Side-chain swaps in a minibinder against an isochorismatase family protein

The target was an isochorismatase family protein from Alteromonadaceae, or possibly one domain of it. Its site combined helices and loops, with hydrophobic patches among charged and polar side chains. All structures and binding outcomes described here were computed predictions, and none was measured experimentally.

Target sequence: MLIEHIKPQTTQVLMVDIQQKLFSTMHNNQAMLRRCITLLETAQLFEMPITGVEQYPKGLGETHELLQPYVQRNFTKTAFSAFAEAELVSHLDQIRTDTAKPNLLLLGAESHVCLYQTAIDALAANYQVTIAWDATASRYESDRELAKQQLIAAGCHLLSVEMLVFGWLKDAKHEHFKAVSNLLKAH

Starting 69-residue minibinder: SDFSLLDLFDDDDEELRRIFLRFFKDFRDNYDKYVKKHPGLSYKEVFRAFKSFKSQFLLQFRTYVKENQ

Modelled complex:
């Protein structure tokens, strides 16, 4: 069973900087994209809040077109950490308090830059932080591996998309089991 | 389920994807305008609006595809 605070009822999703120009430079980006779609489609089935953020979209483009349909609210930033953007922080805090969702589930890029700094700041803001690790990417896998070690040490929960979605289902009899199974077959 | 967004995004039908993204853009513009005009909405109210706008866009897209096959 998942740690109690990682369940859909206590979790909100933040997608960090999966923007077209940045995404095209990421290591293993097609596999990462499939993980993102599986995660976000499942989060939508479980009616979880999904927030997006974009780094300087004038330069890096918009959120990837295949992921945009899942984003309920979108924000922009020029800082690397999403938590430097006051309007975004206020939005996440409102969700945390109004719907009792203190766990922040992260996906995005780059694992060692914006995602990393966002996760550290989220911990400092007293969120529980979960990261869908195979829905993250960096230009170089070596940077991503170092970020993984540091994020675990900082107290983040790093899980695969499959660990998350099966943990939310819990049982093959779940009403969403067939839909999620089909997503995983294409995974 | 009946329709999967993942099936659409597997590059099996580039024209279908282009049509979907056109309908999505209309939904996105209308939804974003709604949210901007109602800054006092709670998260739950915003979420309900998102579901409503998205359901309408998906229905319109499916209808268009059936009528133009």
């Amino acid at each position: 069973m998942l740690i109690e605070h990682i369940k859909p009822q206590t979790t909100q999703v933040l997608m960090v900087d999966i923007q077209q120009k940045l995404f095209s430079t990421m290591h293993n980006n097609q596999a990462m994209l499939r993980r993102c779609i599986t995660l976000l489609e499942t989060a939508q089935l479980f009616e979880m809040p999904i927030t997006g953020v974009e780094q300087y979209p004038k330069g890096l483009g918009e959120t990837h077109e295949l992921l945009q349909p899942y984003v309920q609210r979108n924000f922009t930033k020029t800082a690397f950490s999403a938590f430097a953007e006051a309007e975004l922080v206020s939005h996440l805090d409102q969700i945390r308090t109004d719907t009792a969702k203190p766990n922040l589930l992260l996906l995005g890029a780059e694992s060692h830059v914006c995602l990393y700094q966002t996760a550290i700041d989220a911990l400092a803001a007293n969120y529980q932080v979960t990261i869908a690790w195979d829905a993250t990417a960096s230009r170089y896998e070596s940077d991503r591996e170092l970020a993984k070690q540091q994020l675990i040490a900082a107290g983040c929960h790093l899980l695969s998309v499959e660990m998350l979605v099966f943990g939310w289902l819990k049982d093959a009899k779940h009403e969403h089991f067939k839909a999620v199974s089909n997503l995983l077959k294409a995974h | 389920s009946d329709f999967s967004l993942l099936d659409l995004f597997d590059d099996d039908d580039e024209e279908l994807r282009r049509i979907f993204l056109r309908f999505f853009k209309d939904f996105r513009d209308n939804y974003d305008k709604y949210v901007k005009k109602h800054p006092g909405l709670s998260y739950k109210e915003v979420f309900r609006a998102f579901k409503s706008f998205k359901s309408q866009f998906l229905l319109q897209f499916r209808t268009y595809v059936k009528e133009n096959q």

The binder's first helix lay against target Arg34, Ile37 and Leu66, its second followed target Glu65 to Arg73, and its third reached target Gln44, Glu47 and Ile95. Each round made swaps in the parent, the best design so far, and only improvements were carried forward.

Round 1 combined R28M, F47V and F50N, and predicted affinity was far lower. Binder Arg28 had hydrogen-bonded to the backbone of target Val71, while both phenylalanines rested against target Gln72. Methionine cannot donate that bond and the other replacements offer less surface, but the variant could not be placed reliably, leaving the cause uncertain.

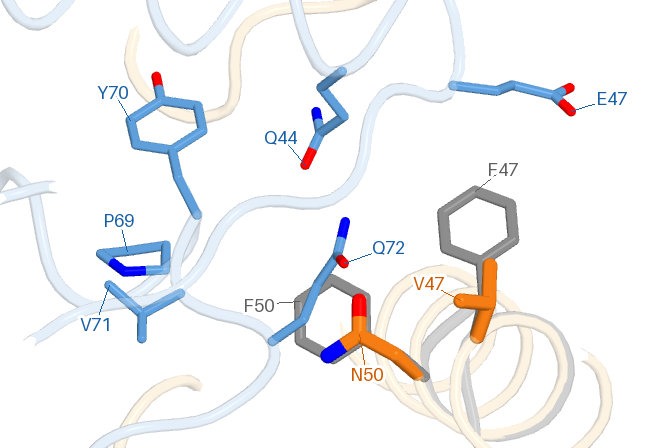
F50N and F47V overlaid on the parent's pose near target Glu47, Val71 and Gln72, with old side chains gray, new ones orange and target residues blue. In every panel, a dashed line is a polar contact in that particular model; only those that persist from model to model count as bonds in the text.

In round 2, L6M and V35I left predicted affinity about the same. Binder Leu6 had touched target Arg34, Ile37, Leu183 and Ala186, of which methionine kept only Ile37. Binder Ile35 merely grazed target Arg73, where valine had packed. The lost contacts apparently mattered little.

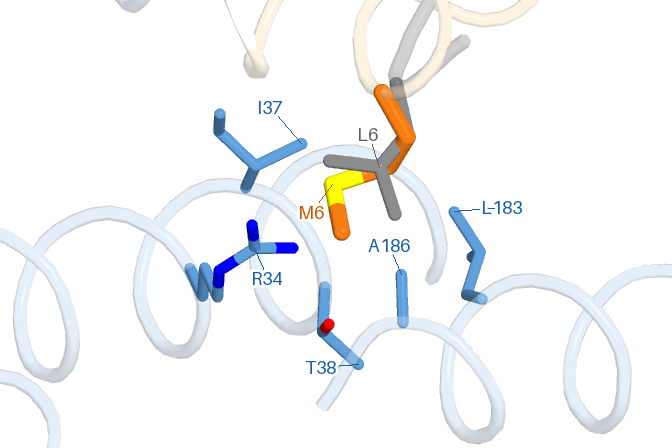
L6M beside target Arg34, Ile37, Leu183 and Ala186.

With K51Y and K54W in round 3, the modelled interaction became much weaker. Binder Lys51 had formed a salt bridge with target Glu47, and binder Lys54 had hydrogen-bonded to target Gln44 and the Pro69 backbone. No dependable pose emerged, but bulky neutral rings plausibly suited these oxygen-rich partners less than flexible amines did.

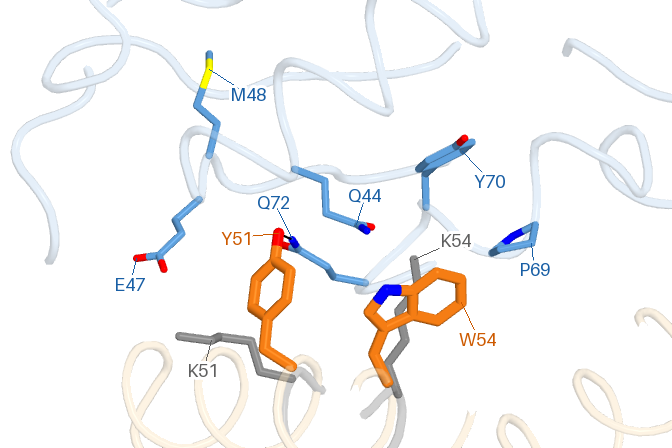
K54W and K51Y near target Gln44, Glu47 and Pro69.

Round 4 introduced F9W and D10Q, with little change in predicted affinity. Tryptophan kept the phenylalanine's contact with target Leu66 and added Leu33, Arg34 and Ile37, while glutamine lost the aspartate's salt bridge to target Arg34. Gain and loss may have cancelled.

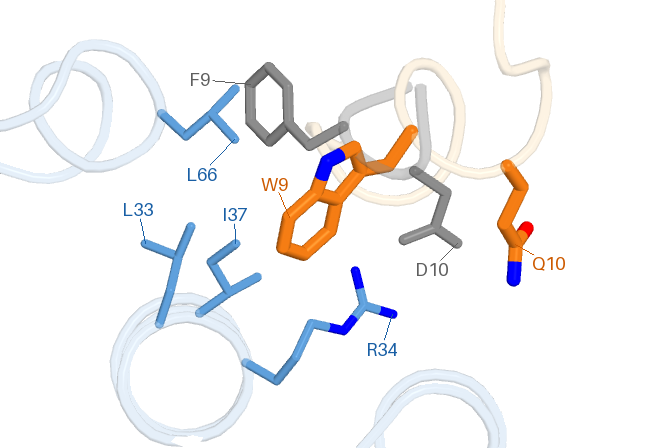
F9W and D10Q beside target Leu33, Arg34, Ile37 and Leu66.

F24Y and F50E, in round 5, greatly weakened the modelled interaction. Binder Phe24 had covered target Gln68 and Pro69, and binder Phe50 had covered target Val71 and Gln72. Burying a carboxylate could have been costly, although the variant's placement was too uncertain to tell.

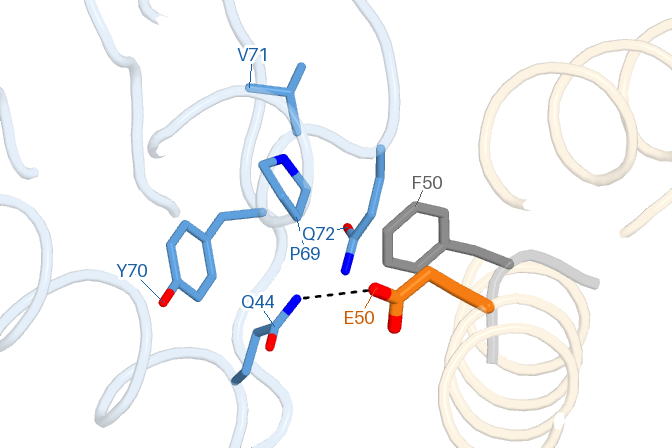
F50E near target Pro69, Val71 and Gln72.

Round 6 brought L21F, Y43K and F50A, and much lower predicted affinity. Binder Leu21 had touched target Glu65, while binder Tyr43 had packed against target Pro49, Ile95 and Thr99 and hydrogen-bonded to Gln72. Lysine may have suited that largely nonpolar patch poorly, but there was no trustworthy pose to support this.

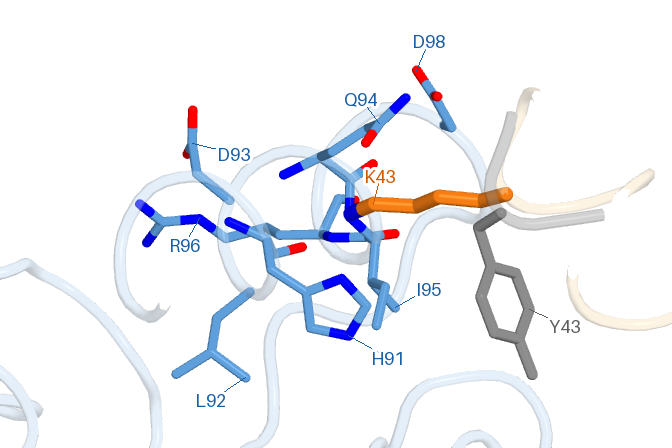
Y43K overlaid on the parent's pose near target His91 and Ile95.

After Y31L and Y43H in round 7, predicted affinity was lower. Binder Tyr31 had hydrogen-bonded to the backbone of target Gln72, which a leucine side chain cannot do, and histidine offered a smaller ring at binder position 43. The new contacts were unresolved, and either swap could have contributed.

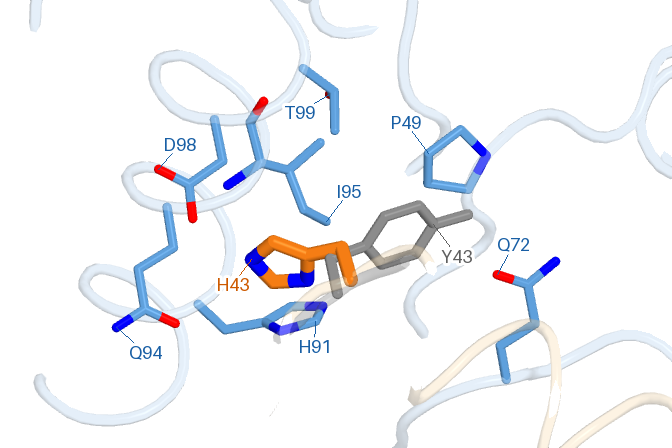
Y43H near target Pro49, Gln72, Ile95 and Thr99.

In round 8, F9T, V46A and F47L weakened the modelled interaction. Binder Thr9 met target Leu33 and Arg34 instead of Leu66, hydrogen-bonding to the arginine. Binder Leu47 kept its predecessor's partners, and position 46 stayed out of contact. Elsewhere, the binder's Asp10 salt bridge and Tyr31 hydrogen bond disappeared, possibly explaining the decline.

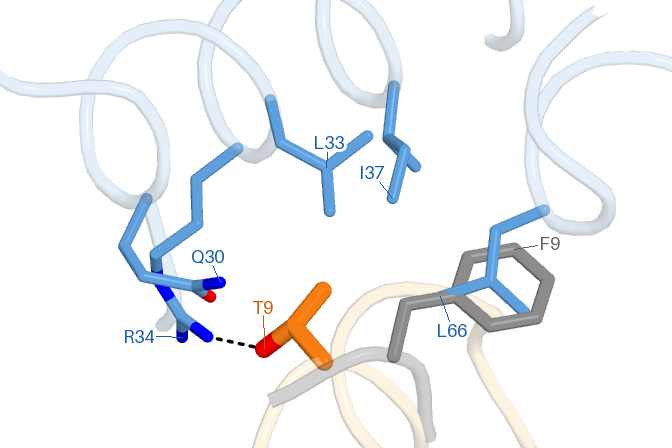
F9T near target Leu33, Arg34 and Leu66, with the parent overlaid on the variant's pose.

Round 9 tested L6E, F9M and Y31Q, and predicted affinity was far lower. No clear binding arrangement emerged. A charge had replaced the leucine facing target Ile37 and Leu183, the ring against target Leu66 was gone, and glutamine may have been too short to reach the target's Gln72 backbone.

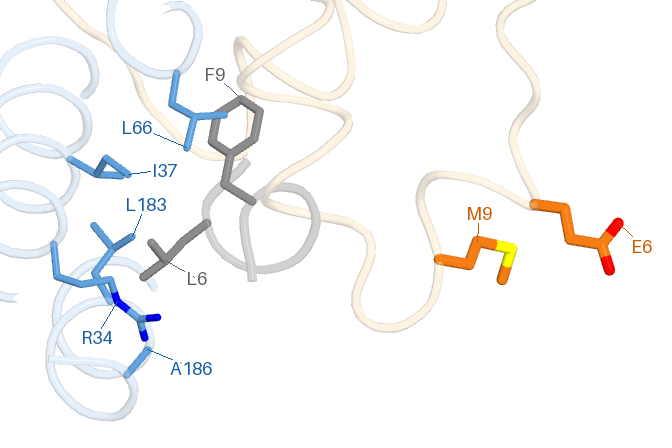
L6E and F9M overlaid on the parent's pose near target Ile37, Leu66 and Leu183.

S4T, L5A and F50T made the modelled interaction much weaker in round 10. Binder Ser4, in a loop, had only brushed target Leu183, whereas binder Leu5 had leaned on target Tyr70. Shrinking positions 5 and 50 together may have loosened two helices, though the variant had no reliable pose.

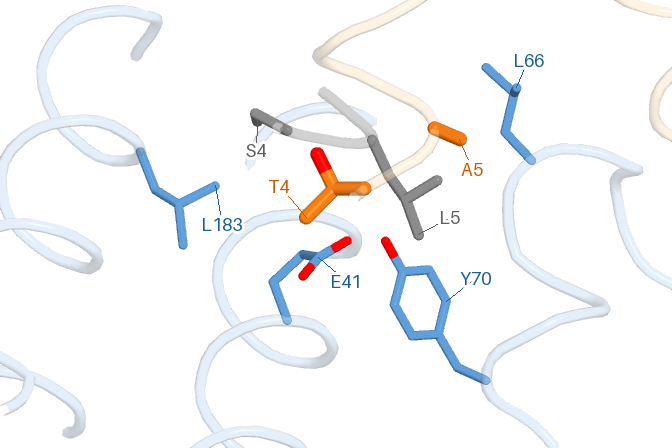
L5A and S4T near target Tyr70 and Leu183.

Round 11 combined F20Y, V46L and F50S, and predicted affinity was far higher, making this the new parent. The ring at binder position 20 moved from target Pro69 to Glu65 and Leu66, gaining a hydrogen bond to the Glu65 backbone. The longer binder Leu46 reached target Arg73, while binder Ser50 kept contact with target Gln72 but not Val71. The binder lost its Arg28 and Tyr43 hydrogen bonds and Lys51 salt bridge, so these, like Phe50, appeared dispensable here. Tyrosine's hydroxyl was a plausible contributor, but no swap was tested alone.

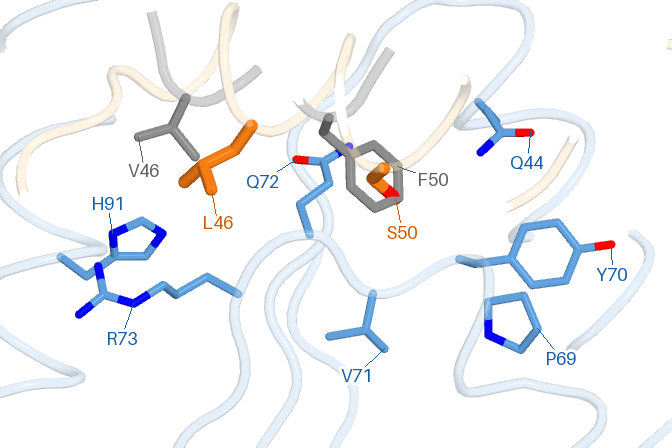
F50S and V46L beside target Val71, Gln72 and Arg73.

In round 12, L5K and L6F left the modelled interaction essentially unchanged. The leucines had together covered target Arg34, Ile37, Leu66 and Tyr70, and neither replacement held a lasting contact. A new salt bridge from binder Arg17 to target Glu65 may have compensated.

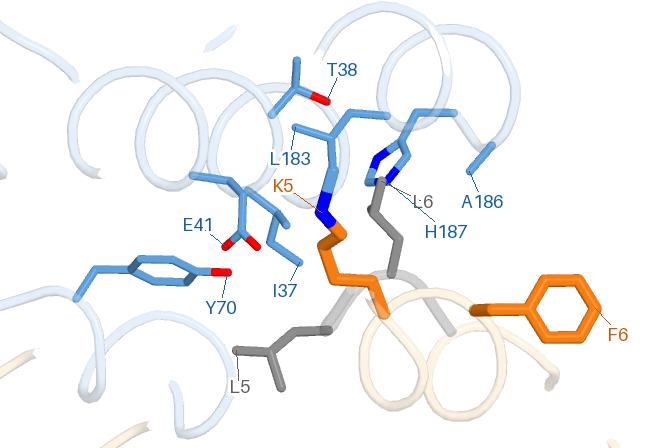
L5K and L6F near target Ile37, Glu41 and Tyr70.

F3I and F27Y gave similar predicted affinity in round 13. Binder position 3 remained out of contact, and either ring at position 27 lay against target Pro69, suggesting that the hydroxyl added little.

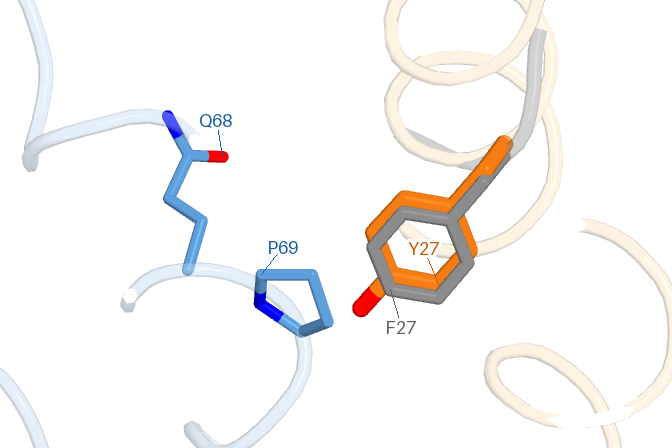
F27Y beside target Gln68 and Pro69.

Round 14 paired Y43H with F57M, and the modelled interaction became stronger, so both were carried forward. Binder His43 kept target Ile95 and Thr99 but released Pro49 and Lys101, and methionine replaced phenylalanine against target Pro69. That proline gained packing from binder Leu5 and a backbone hydrogen bond from binder Ser50, perhaps because flexible methionine let the helices settle. The result also cast suspicion on Y31L in round 7, although the parents differed.

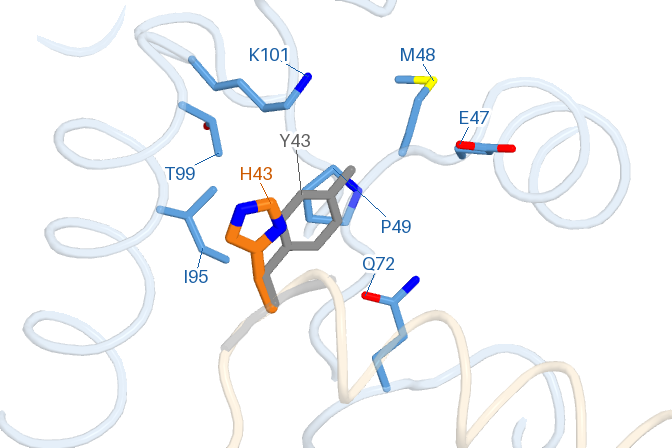
Y43H near target Pro49, Ile95, Thr99 and Lys101.

With R17Y and F24N in round 15, predicted affinity held roughly steady. Binder Tyr17 packed against target Leu66, which arginine had only skimmed. Binder Asn24 traded packing on target Glu65, Gln68 and Pro69 for a hydrogen bond to Gln68, and binder Ser50 lost its hydrogen bond. These changes seemingly balanced.

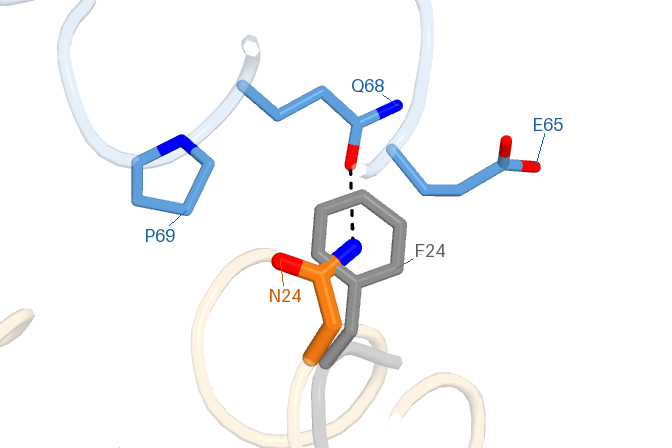
F24N beside target Glu65, Gln68 and Pro69.

Round 16 introduced F9L, K25R and Y31H, and the modelled interaction became far weaker. Binder Leu9 retained the phenylalanine's partners except target Gln30, and binder position 25 remained uninvolved. Binder His31, however, lost the bond to the target's Gln72 backbone and only grazed Val71. Its shorter reach was a likely cause, though binder Arg28 also left target Glu62.

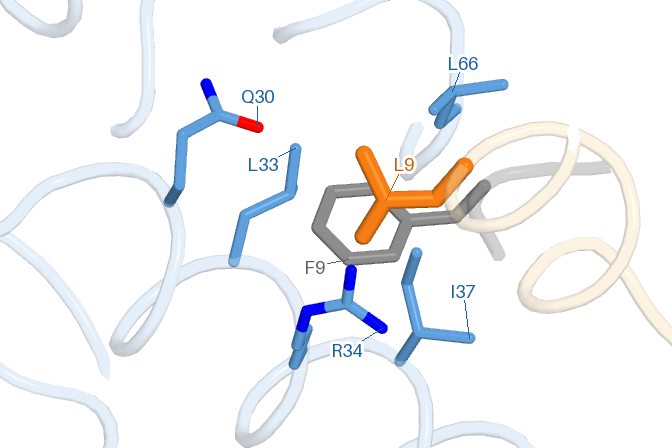
F9L among target Gln30, Leu33, Arg34, Ile37 and Leu66.

In round 17, R17Y, V35I and F53L lowered predicted affinity. Binder Tyr17 gained a hydrogen bond to target Glu65, binder Ile35 lost valine's faint contact with target Gln72 and Arg73, and binder position 53 had no stable partner before or after. The contacts gained at target Pro69 in round 14 vanished, perhaps because packing within the binder shifted.

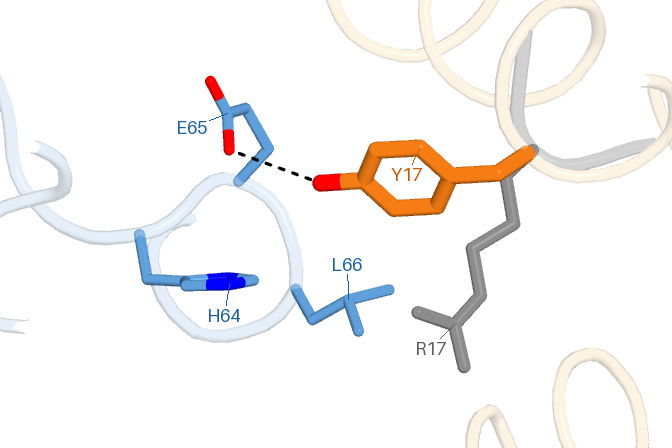
R17Y beside target His64, Glu65 and Leu66.

The best design was that of round 14, carrying F20Y, Y43H, V46L, F50S and F57M. Its interface was confidently modelled, and its predicted affinity was far higher than the starting design's.

Final sequence: SDFSLLDLFDDDDEELRRIYLRFFKDFRDNYDKYVKKHPGLSHKELFRASKSFKSQMLLQFRTYVKENQ

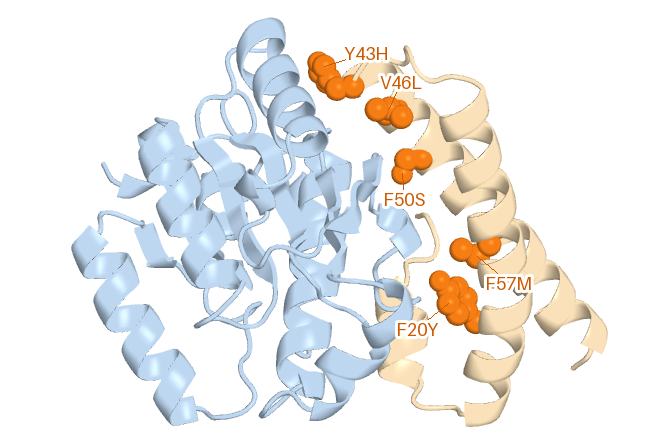
The final complex, with the target pale blue, the binder pale orange and side chains differing from the start as orange spheres.

Overall, the predictions favored nonpolar packing combined with hydrogen bonds to the target's exposed backbone. Binder Tyr20, Ser50 and Tyr31, all bearing hydroxyls, bonded to target Glu65, Pro69 and Gln72, respectively. Binder Phe9 covered target Leu33, Ile37 and Leu66, while binder Leu5, Phe24, Phe27 and Met57 surrounded target Pro69. Rings at binder positions 43 and 47 met target Ile95 and Gln72, and binder Asp10 and Lys54 paired with the opposite charges of target Arg34 and Glu41.

The predictions disfavored every variant that replaced binder Tyr31, Phe47 or Lys54, or put a charged residue at position 43 or 50, whereas positions 5, 6 and 24 tolerated some substantial changes. Because swaps always came in groups, each positional preference remained an inference.